The target is a bacterial HicB family antitoxin from a type II toxin-antitoxin system.

Target sequence, possibly a single domain of the protein: MSHKFTAIVQQHGPFWIGWIVEVPGVNGQGSTRRELLDSLRSALRQTLEMNRDDALAAAEPPYEQEMIEVEAP

Starting nanobody, numbered sequentially along the chain: QVQLVESGGGLVQTGGSLRLSCAASGRSFSRYTMGWFRQAPGKEREFVSSINGSDGSTFYANSVKGRFTISRDNAKNTVYLQMNSLKAEDTAVYYCAAAAPISAEGFGEPLAGYWGQGTQVTVSS

Computed backbone of the complex, before any changes:
Amino acid sequence: MSHKFTAIVQQHGPFWIGWIVEVPGVNGQGSTRRELLDSLRSALRQTLEMNRDDALAAAEPPYEQEMIEVEAP
Amino acid sequence: QVQLVESGGGLVQTGGSLRLSCAASGRSFSRYTMGWFRQAPGKEREFVSSINGSDGSTFYANSVKGRFTISRDNAKNTVYLQMNSLKAEDTAVYYCAAAAPISAEGFGEPLAGYWGQGTQVTVSS
């Protein structure tokens, strides 16, 4: 059950468009609903990776990392 | 917080040149695919040009190929559009946009996660 996100999906003319509610800047498009969801998954994965990399690169040593878990709202 | 701000628009004669800038703030966009779109009065916003963040590859709408050049300066978190040989048909509000890493060729309006406010370009004869 880890890594669930909320997608907004809309049909817009001949295309499906959408975005991820919890992560700003993650948008997608496809000619079918399935293709839209695949677009969103790809964009989301890449965005989460970039955000992680940027945050870690900005951290000035010395530092430690701690894993935390929160319940979904 | 996160902003894309366009500048460099203005009034220019047919055949003239302008350089647009899109300054990003609030985060690095160096790995994002960045692009320019434009909207003329009464028309839908259309793709102009894009540049991939990872390999620097570029893509252009057919209507601007050979006349416009997109570039980026990651140290300044800024994207540029050099517009040469301007035509009346280039008159529009120009928007900067950013998407998660995608091919420059594949950058369409619905993929943009961030948009600037736009800058007016007017080409008069």

The structures and binding effects described here all come from computation, not from measurement.

The first step changes Gly113 to Leu in the binder's CDR3. Once this substitution is in the sequence, predicted affinity is lower. The glycine only grazes the target's Gly25 and Asn27, and the leucine variant has no reliable modelled pose. Glycine takes little room and allows unusual backbone angles, and either property may matter here. The starting design remains the running best.

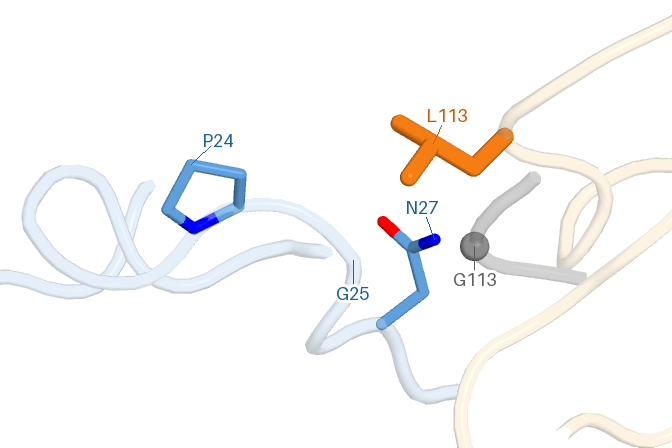
Gly113 to Leu near the target's Pro24, Gly25 and Asn27, with the old side chain in gray, the new one in orange and target residues in blue. Each close-up shows one of several predicted models, with close polar atoms joined by dashes; the text follows the consensus of the predictions, so the two can differ.

The next step takes the neighboring CDR3 residue, Tyr114, to His. Judged against the running best, the variant's predicted hold on the target is looser. Tyrosine lies against the target's Gly25, where the absence of a side chain lets a flat ring approach the backbone. Histidine cannot be placed with confidence, and its smaller, more polar ring probably covers this loop less well. Tyrosine stays.

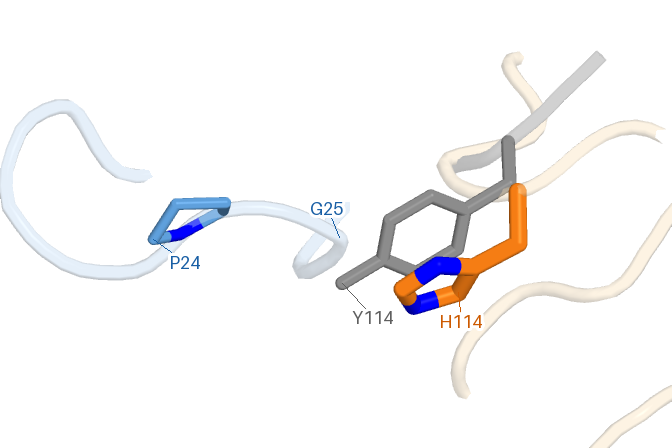
Tyr114 to His beside the target's Pro24 and Gly25.

In CDR1, the change is Tyr32 to Trp, and the predicted effect on binding is stabilizing. Both rings rest against Met50, on a helix of the target. Since the partner is the same, the gain plausibly comes from the broader indole offering more surface to the flexible, nonpolar methionine. The Trp32 design becomes the running best.

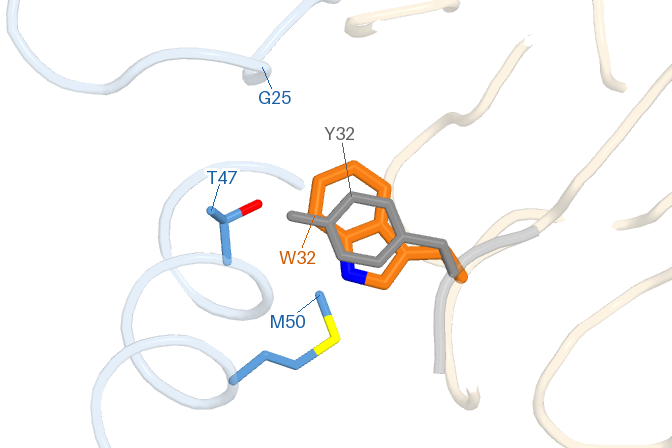
Tyr32 to Trp with the target's Gly25, Thr47 and Met50.

With Arg27 to Leu, also in CDR1, affinity is predicted to be much lower. The arginine donates a hydrogen bond to the target's Asn51 and forms a salt bridge with its Asp54. Leucine can do neither, and no dependable pose emerges for the variant. This polar stretch of helix appears to need a long, positively charged partner, and arginine is retained.

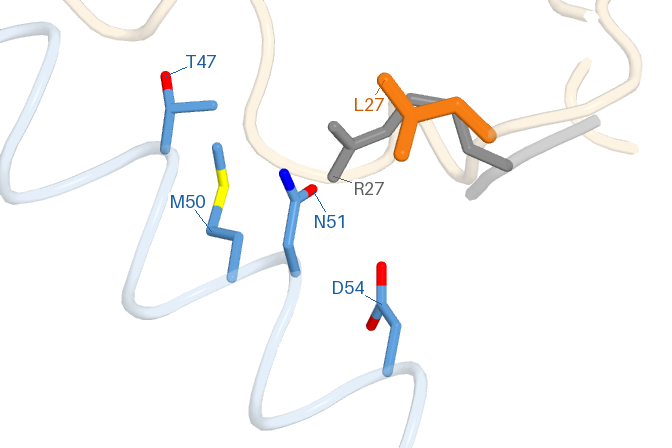
Arg27 to Leu with the target's Thr47, Met50, Asn51 and Asp54.

The following step substitutes Tyr114 to Asp. Compared with the running best, this variant's modelled hold is far looser. In the current design, the tyrosine both covers the target's Gly25 and hydrogen-bonds to the backbone of its Pro24. The aspartate variant's pose is uncertain, but a short carboxylate offers no ring and normally cannot donate a hydrogen bond to a backbone carbonyl. The substitution is dropped.

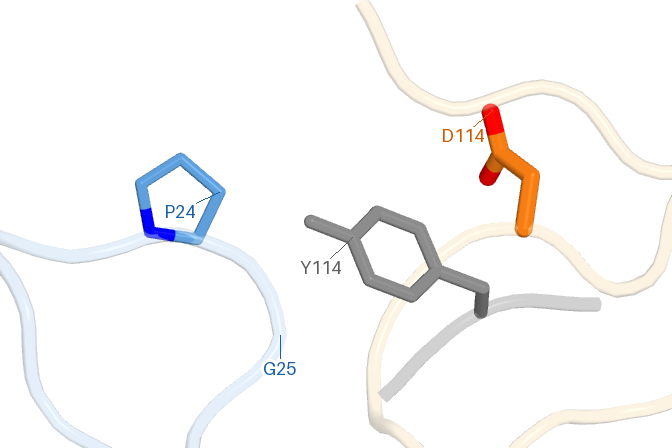
Tyr114 to Asp, overlaid on the earlier design's pose, beside the target's Pro24 and Gly25.

For Ala112 to Asn, in CDR3, the computed verdict is destabilizing for binding. Alanine makes only glancing contact with Asn27, on a strand of the target, and the variant yields no trustworthy pose. So light a contact does not explain the loss, though a larger polar group may be hard to accommodate close to the strand. Alanine is kept.

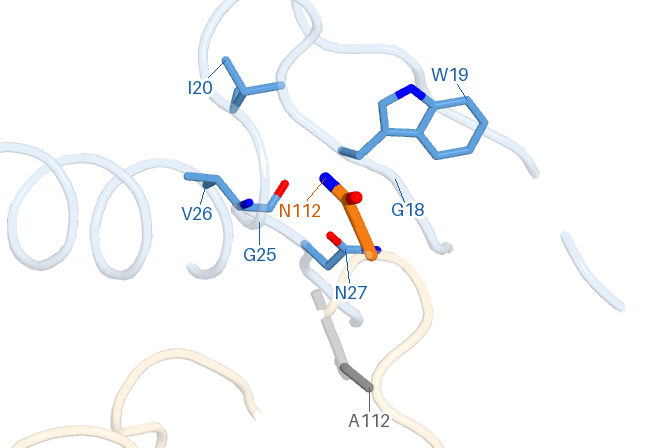
Ala112 to Asn, overlaid on the earlier design's pose, near target residues including Trp19, Ile20, Val26 and Asn27.

Once Pro110 to Tyr is in CDR3, affinity is expected to be higher. Proline sits against the target's Ile17 and Gln29. Tyrosine keeps those contacts, extends across the strands to His12 and Phe15, and hydrogen-bonds to His12, while its backbone forms a hydrogen bond with Gln29. A ring with a polar tip suits this mixture of nonpolar and polar neighbors, and replacing proline also frees a backbone NH. Side chain and backbone may therefore both contribute. The running best now carries Trp32 and Tyr110.

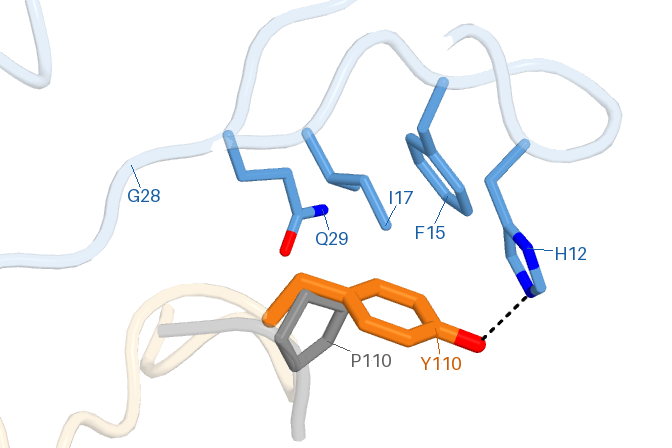
Pro110 to Tyr among the target's His12, Phe15, Ile17, Gly28 and Gln29.

Another step changes Gly113 to Gln. Set against the running best, the variant's predicted grip is much looser. The glycine still just brushes the target's Gly25 and Asn27, and glutamine leaves the pose unresolved. With a nonpolar and a polar replacement both disfavored, space or backbone conformation seems a likelier constraint than polarity. Glycine remains.

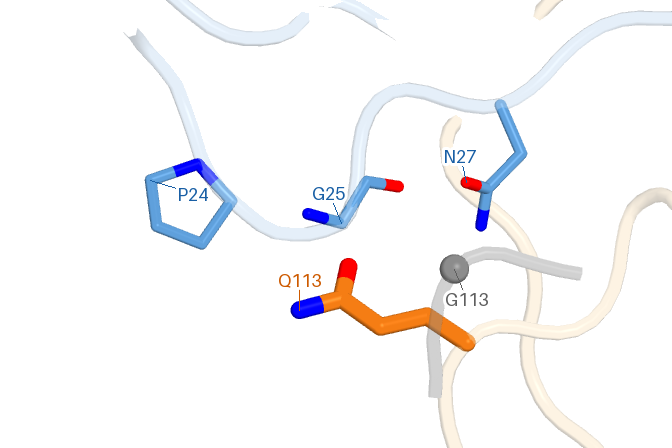
Gly113 to Gln near the target's Pro24, Gly25 and Asn27.

The next substitution is Trp32 to Leu, and it is predicted to be strongly destabilizing for binding. Tryptophan leans on the target's Met50, whereas the leucine variant has no credible placement. Leucine is a reasonable partner for methionine in general, so the result suggests that this site needs the breadth of a ring as well as nonpolar character. Tryptophan stays.

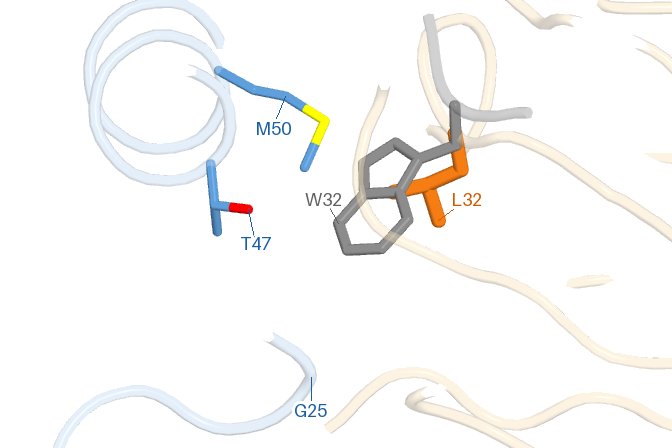
Trp32 to Leu with the target's Gly25, Thr47 and Met50.

With Leu111 to Pro in CDR3, computed affinity is far lower. Leucine lies over Gly28 and Gln29 of a target strand, and the proline variant cannot be positioned reliably. Proline has less reach and restricts the backbone, so it may both uncover the strand and disturb the adjacent Tyr110 of the binder. The running best is unchanged.

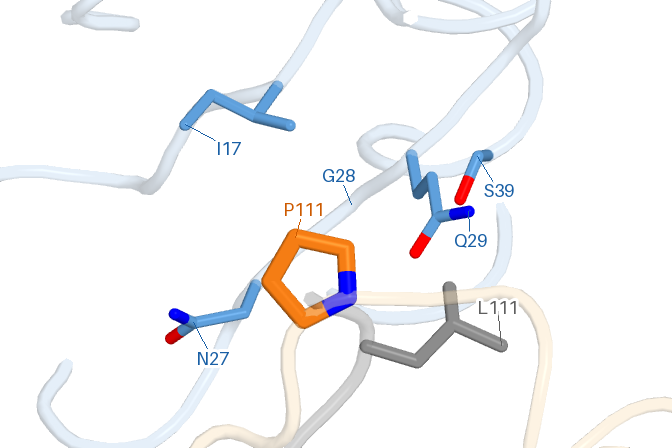
Leu111 to Pro, overlaid on the earlier design's pose, with the target's Ile17, Asn27, Gly28, Gln29 and Ser39.

A further CDR3 step makes the substitution Gly108 to Leu. Judged against the running best, the modelled hold is neither appreciably firmer nor looser. Glycine scarcely meets the target's Gln29, while leucine packs against it. The added contact brings no clear benefit, perhaps because a nonpolar group gains little beside a polar amide. The leucine is not carried forward.

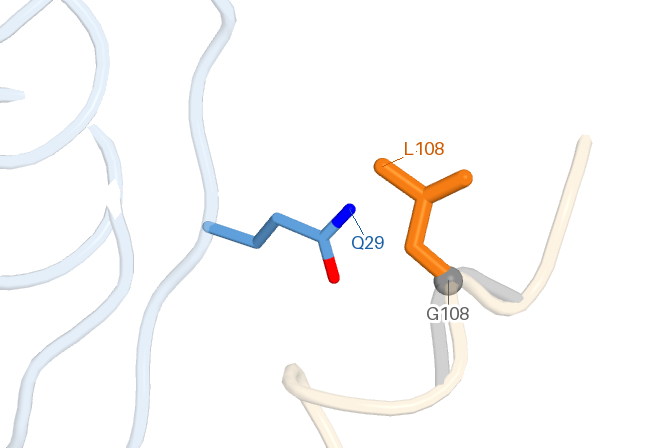
Gly108 to Leu beside the target's Gln29.

For Leu111 to Phe, the prediction is a stabilizing effect on binding. Phenylalanine contacts the same target residues as leucine, Gly28 and Gln29, so the identity of the partners does not account for the gain. A longer side chain may fill the space above the glycine more fully. Phe111 joins Trp32 and Tyr110 in the running best.

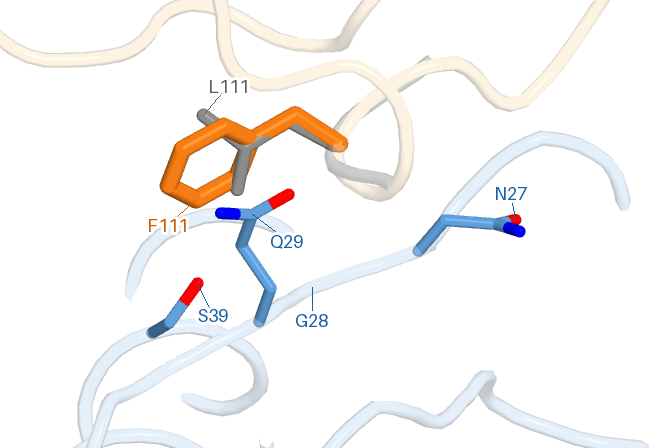
Leu111 to Phe with the target's Asn27, Gly28, Gln29 and Ser39.

Once Trp32 to Pro is introduced, predicted affinity is much lower. In the running best, the indole now touches the target's Gly25 as well as its Met50, spanning loop and helix. No convincing pose is found with proline, which is probably too compact to bridge them and may also distort CDR1. The substitution is set aside.

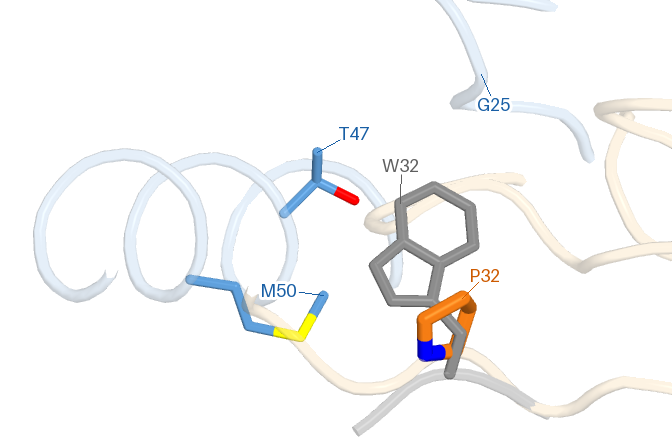
Trp32 to Pro, overlaid on the earlier design's pose, with the target's Gly25, Thr47 and Met50.

The next step changes Phe111 to Met. Relative to the running best, the variant's expected hold is about the same. Methionine keeps the contact with the target's Gln29 but gives up the one with Gly28. Neither an aromatic ring nor that glycine contact appears essential, then, and nonpolar reach may be what the two side chains have in common. With no clear gain, phenylalanine is retained.

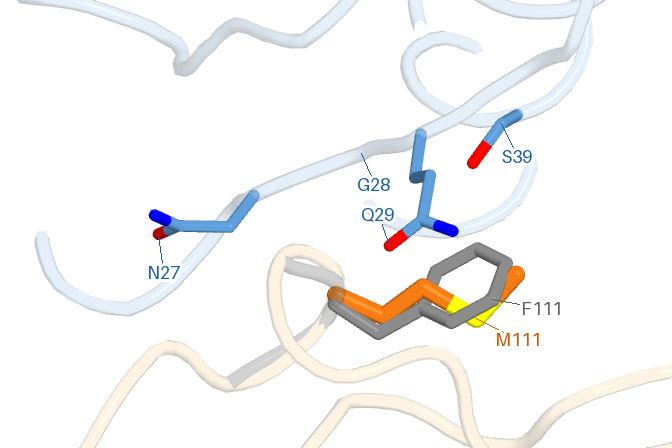
Phe111 to Met with the target's Asn27, Gly28, Gln29 and Ser39.

Back in CDR1, the change is Trp32 to Ser, and the computed effect on binding is strongly destabilizing. The tryptophan's contacts with the target's Gly25 and Met50 give way to a pose too uncertain to interpret. Small, polar serine offers little surface to either residue. Together with leucine and proline, it supports the inference that a large ring matters here, and tryptophan is kept.

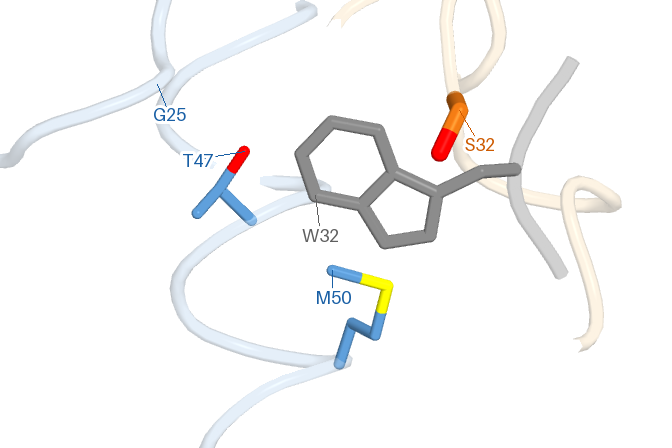
Trp32 to Ser with the target's Gly25, Thr47 and Met50.

With Tyr114 to Val in the sequence, affinity is predicted to be far lower. Tyrosine lies on the target's Gly25 and hydrogen-bonds to the Pro24 backbone. Valine has neither a flat face nor a hydroxyl, and its variant lacks a well-defined pose. Histidine, aspartate and valine are all shorter than tyrosine, which suggests that reach matters, although these steps do not separate the ring's contribution from the hydroxyl's. Tyrosine stays.

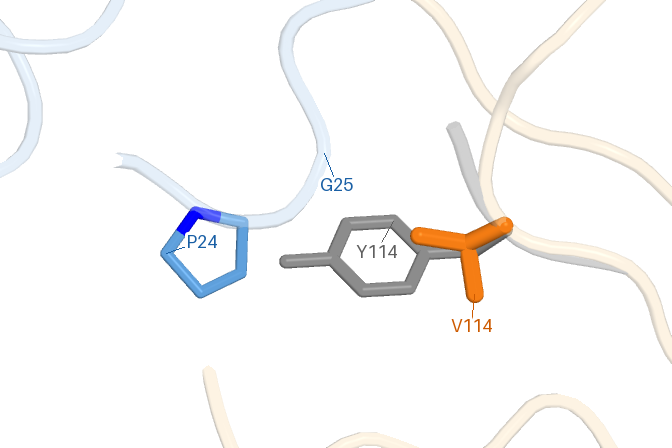
Tyr114 to Val, overlaid on the earlier design's pose, beside the target's Pro24 and Gly25.

The best design overall combines Tyr32 to Trp, Pro110 to Tyr and Leu111 to Phe. It is predicted to bind far better than the starting nanobody, with moderate confidence in the modelled interface.

Final sequence: QVQLVESGGGLVQTGGSLRLSCAASGRSFSRWTMGWFRQAPGKEREFVSSINGSDGSTFYANSVKGRFTISRDNAKNTVYLQMNSLKAEDTAVYYCAAAAPISAEGFGEYFAGYWGQGTQVTVSS

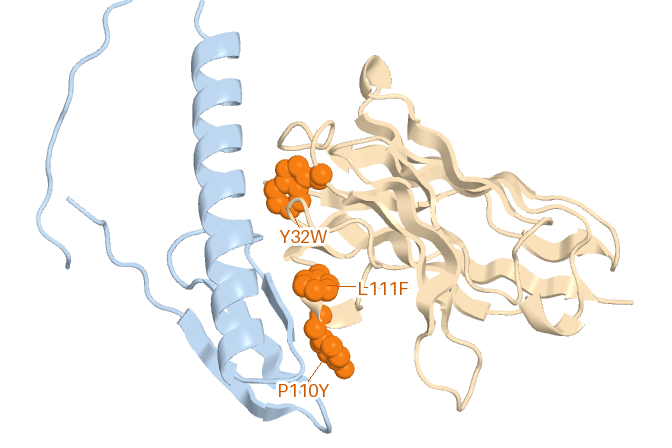
The whole final complex, with the target in pale blue, the binder in pale orange and the side chains that differ from the start as orange spheres.

Along the target's helix, the predictions favor positive charge and a broad aromatic face. The binder's Arg27 pairs with the target's Asn51 and Asp54, and its Trp32 spans the target's Met50 and the loop residue Gly25. The binder's Arg31 rests on Met50 and forms a salt bridge with Asp53, its Ala100 meets Ala43, and its Pro101 contacts Gln46 and Met50, with a backbone hydrogen bond to Gln46. Those three binder positions are never varied, so their preferences are unknown.

On the target's strands and loop, the predictions favor large side chains next to small ones. Binder position 110 suits tyrosine, which reaches His12, Phe15, Ile17 and Gln29. Position 111 suits a long nonpolar residue, phenylalanine or methionine, against Gln29, and position 114 suits tyrosine over Pro24 and Gly25. Between them, the binder's Ala112, whose backbone hydrogen-bonds to the target's Asn27 in the final model, and its Gly113 are best left small. The predictions argue against removing the charged side chain at binder position 27, shrinking the rings at 32 or 114, placing proline at 111, or adding bulk at 112 or 113.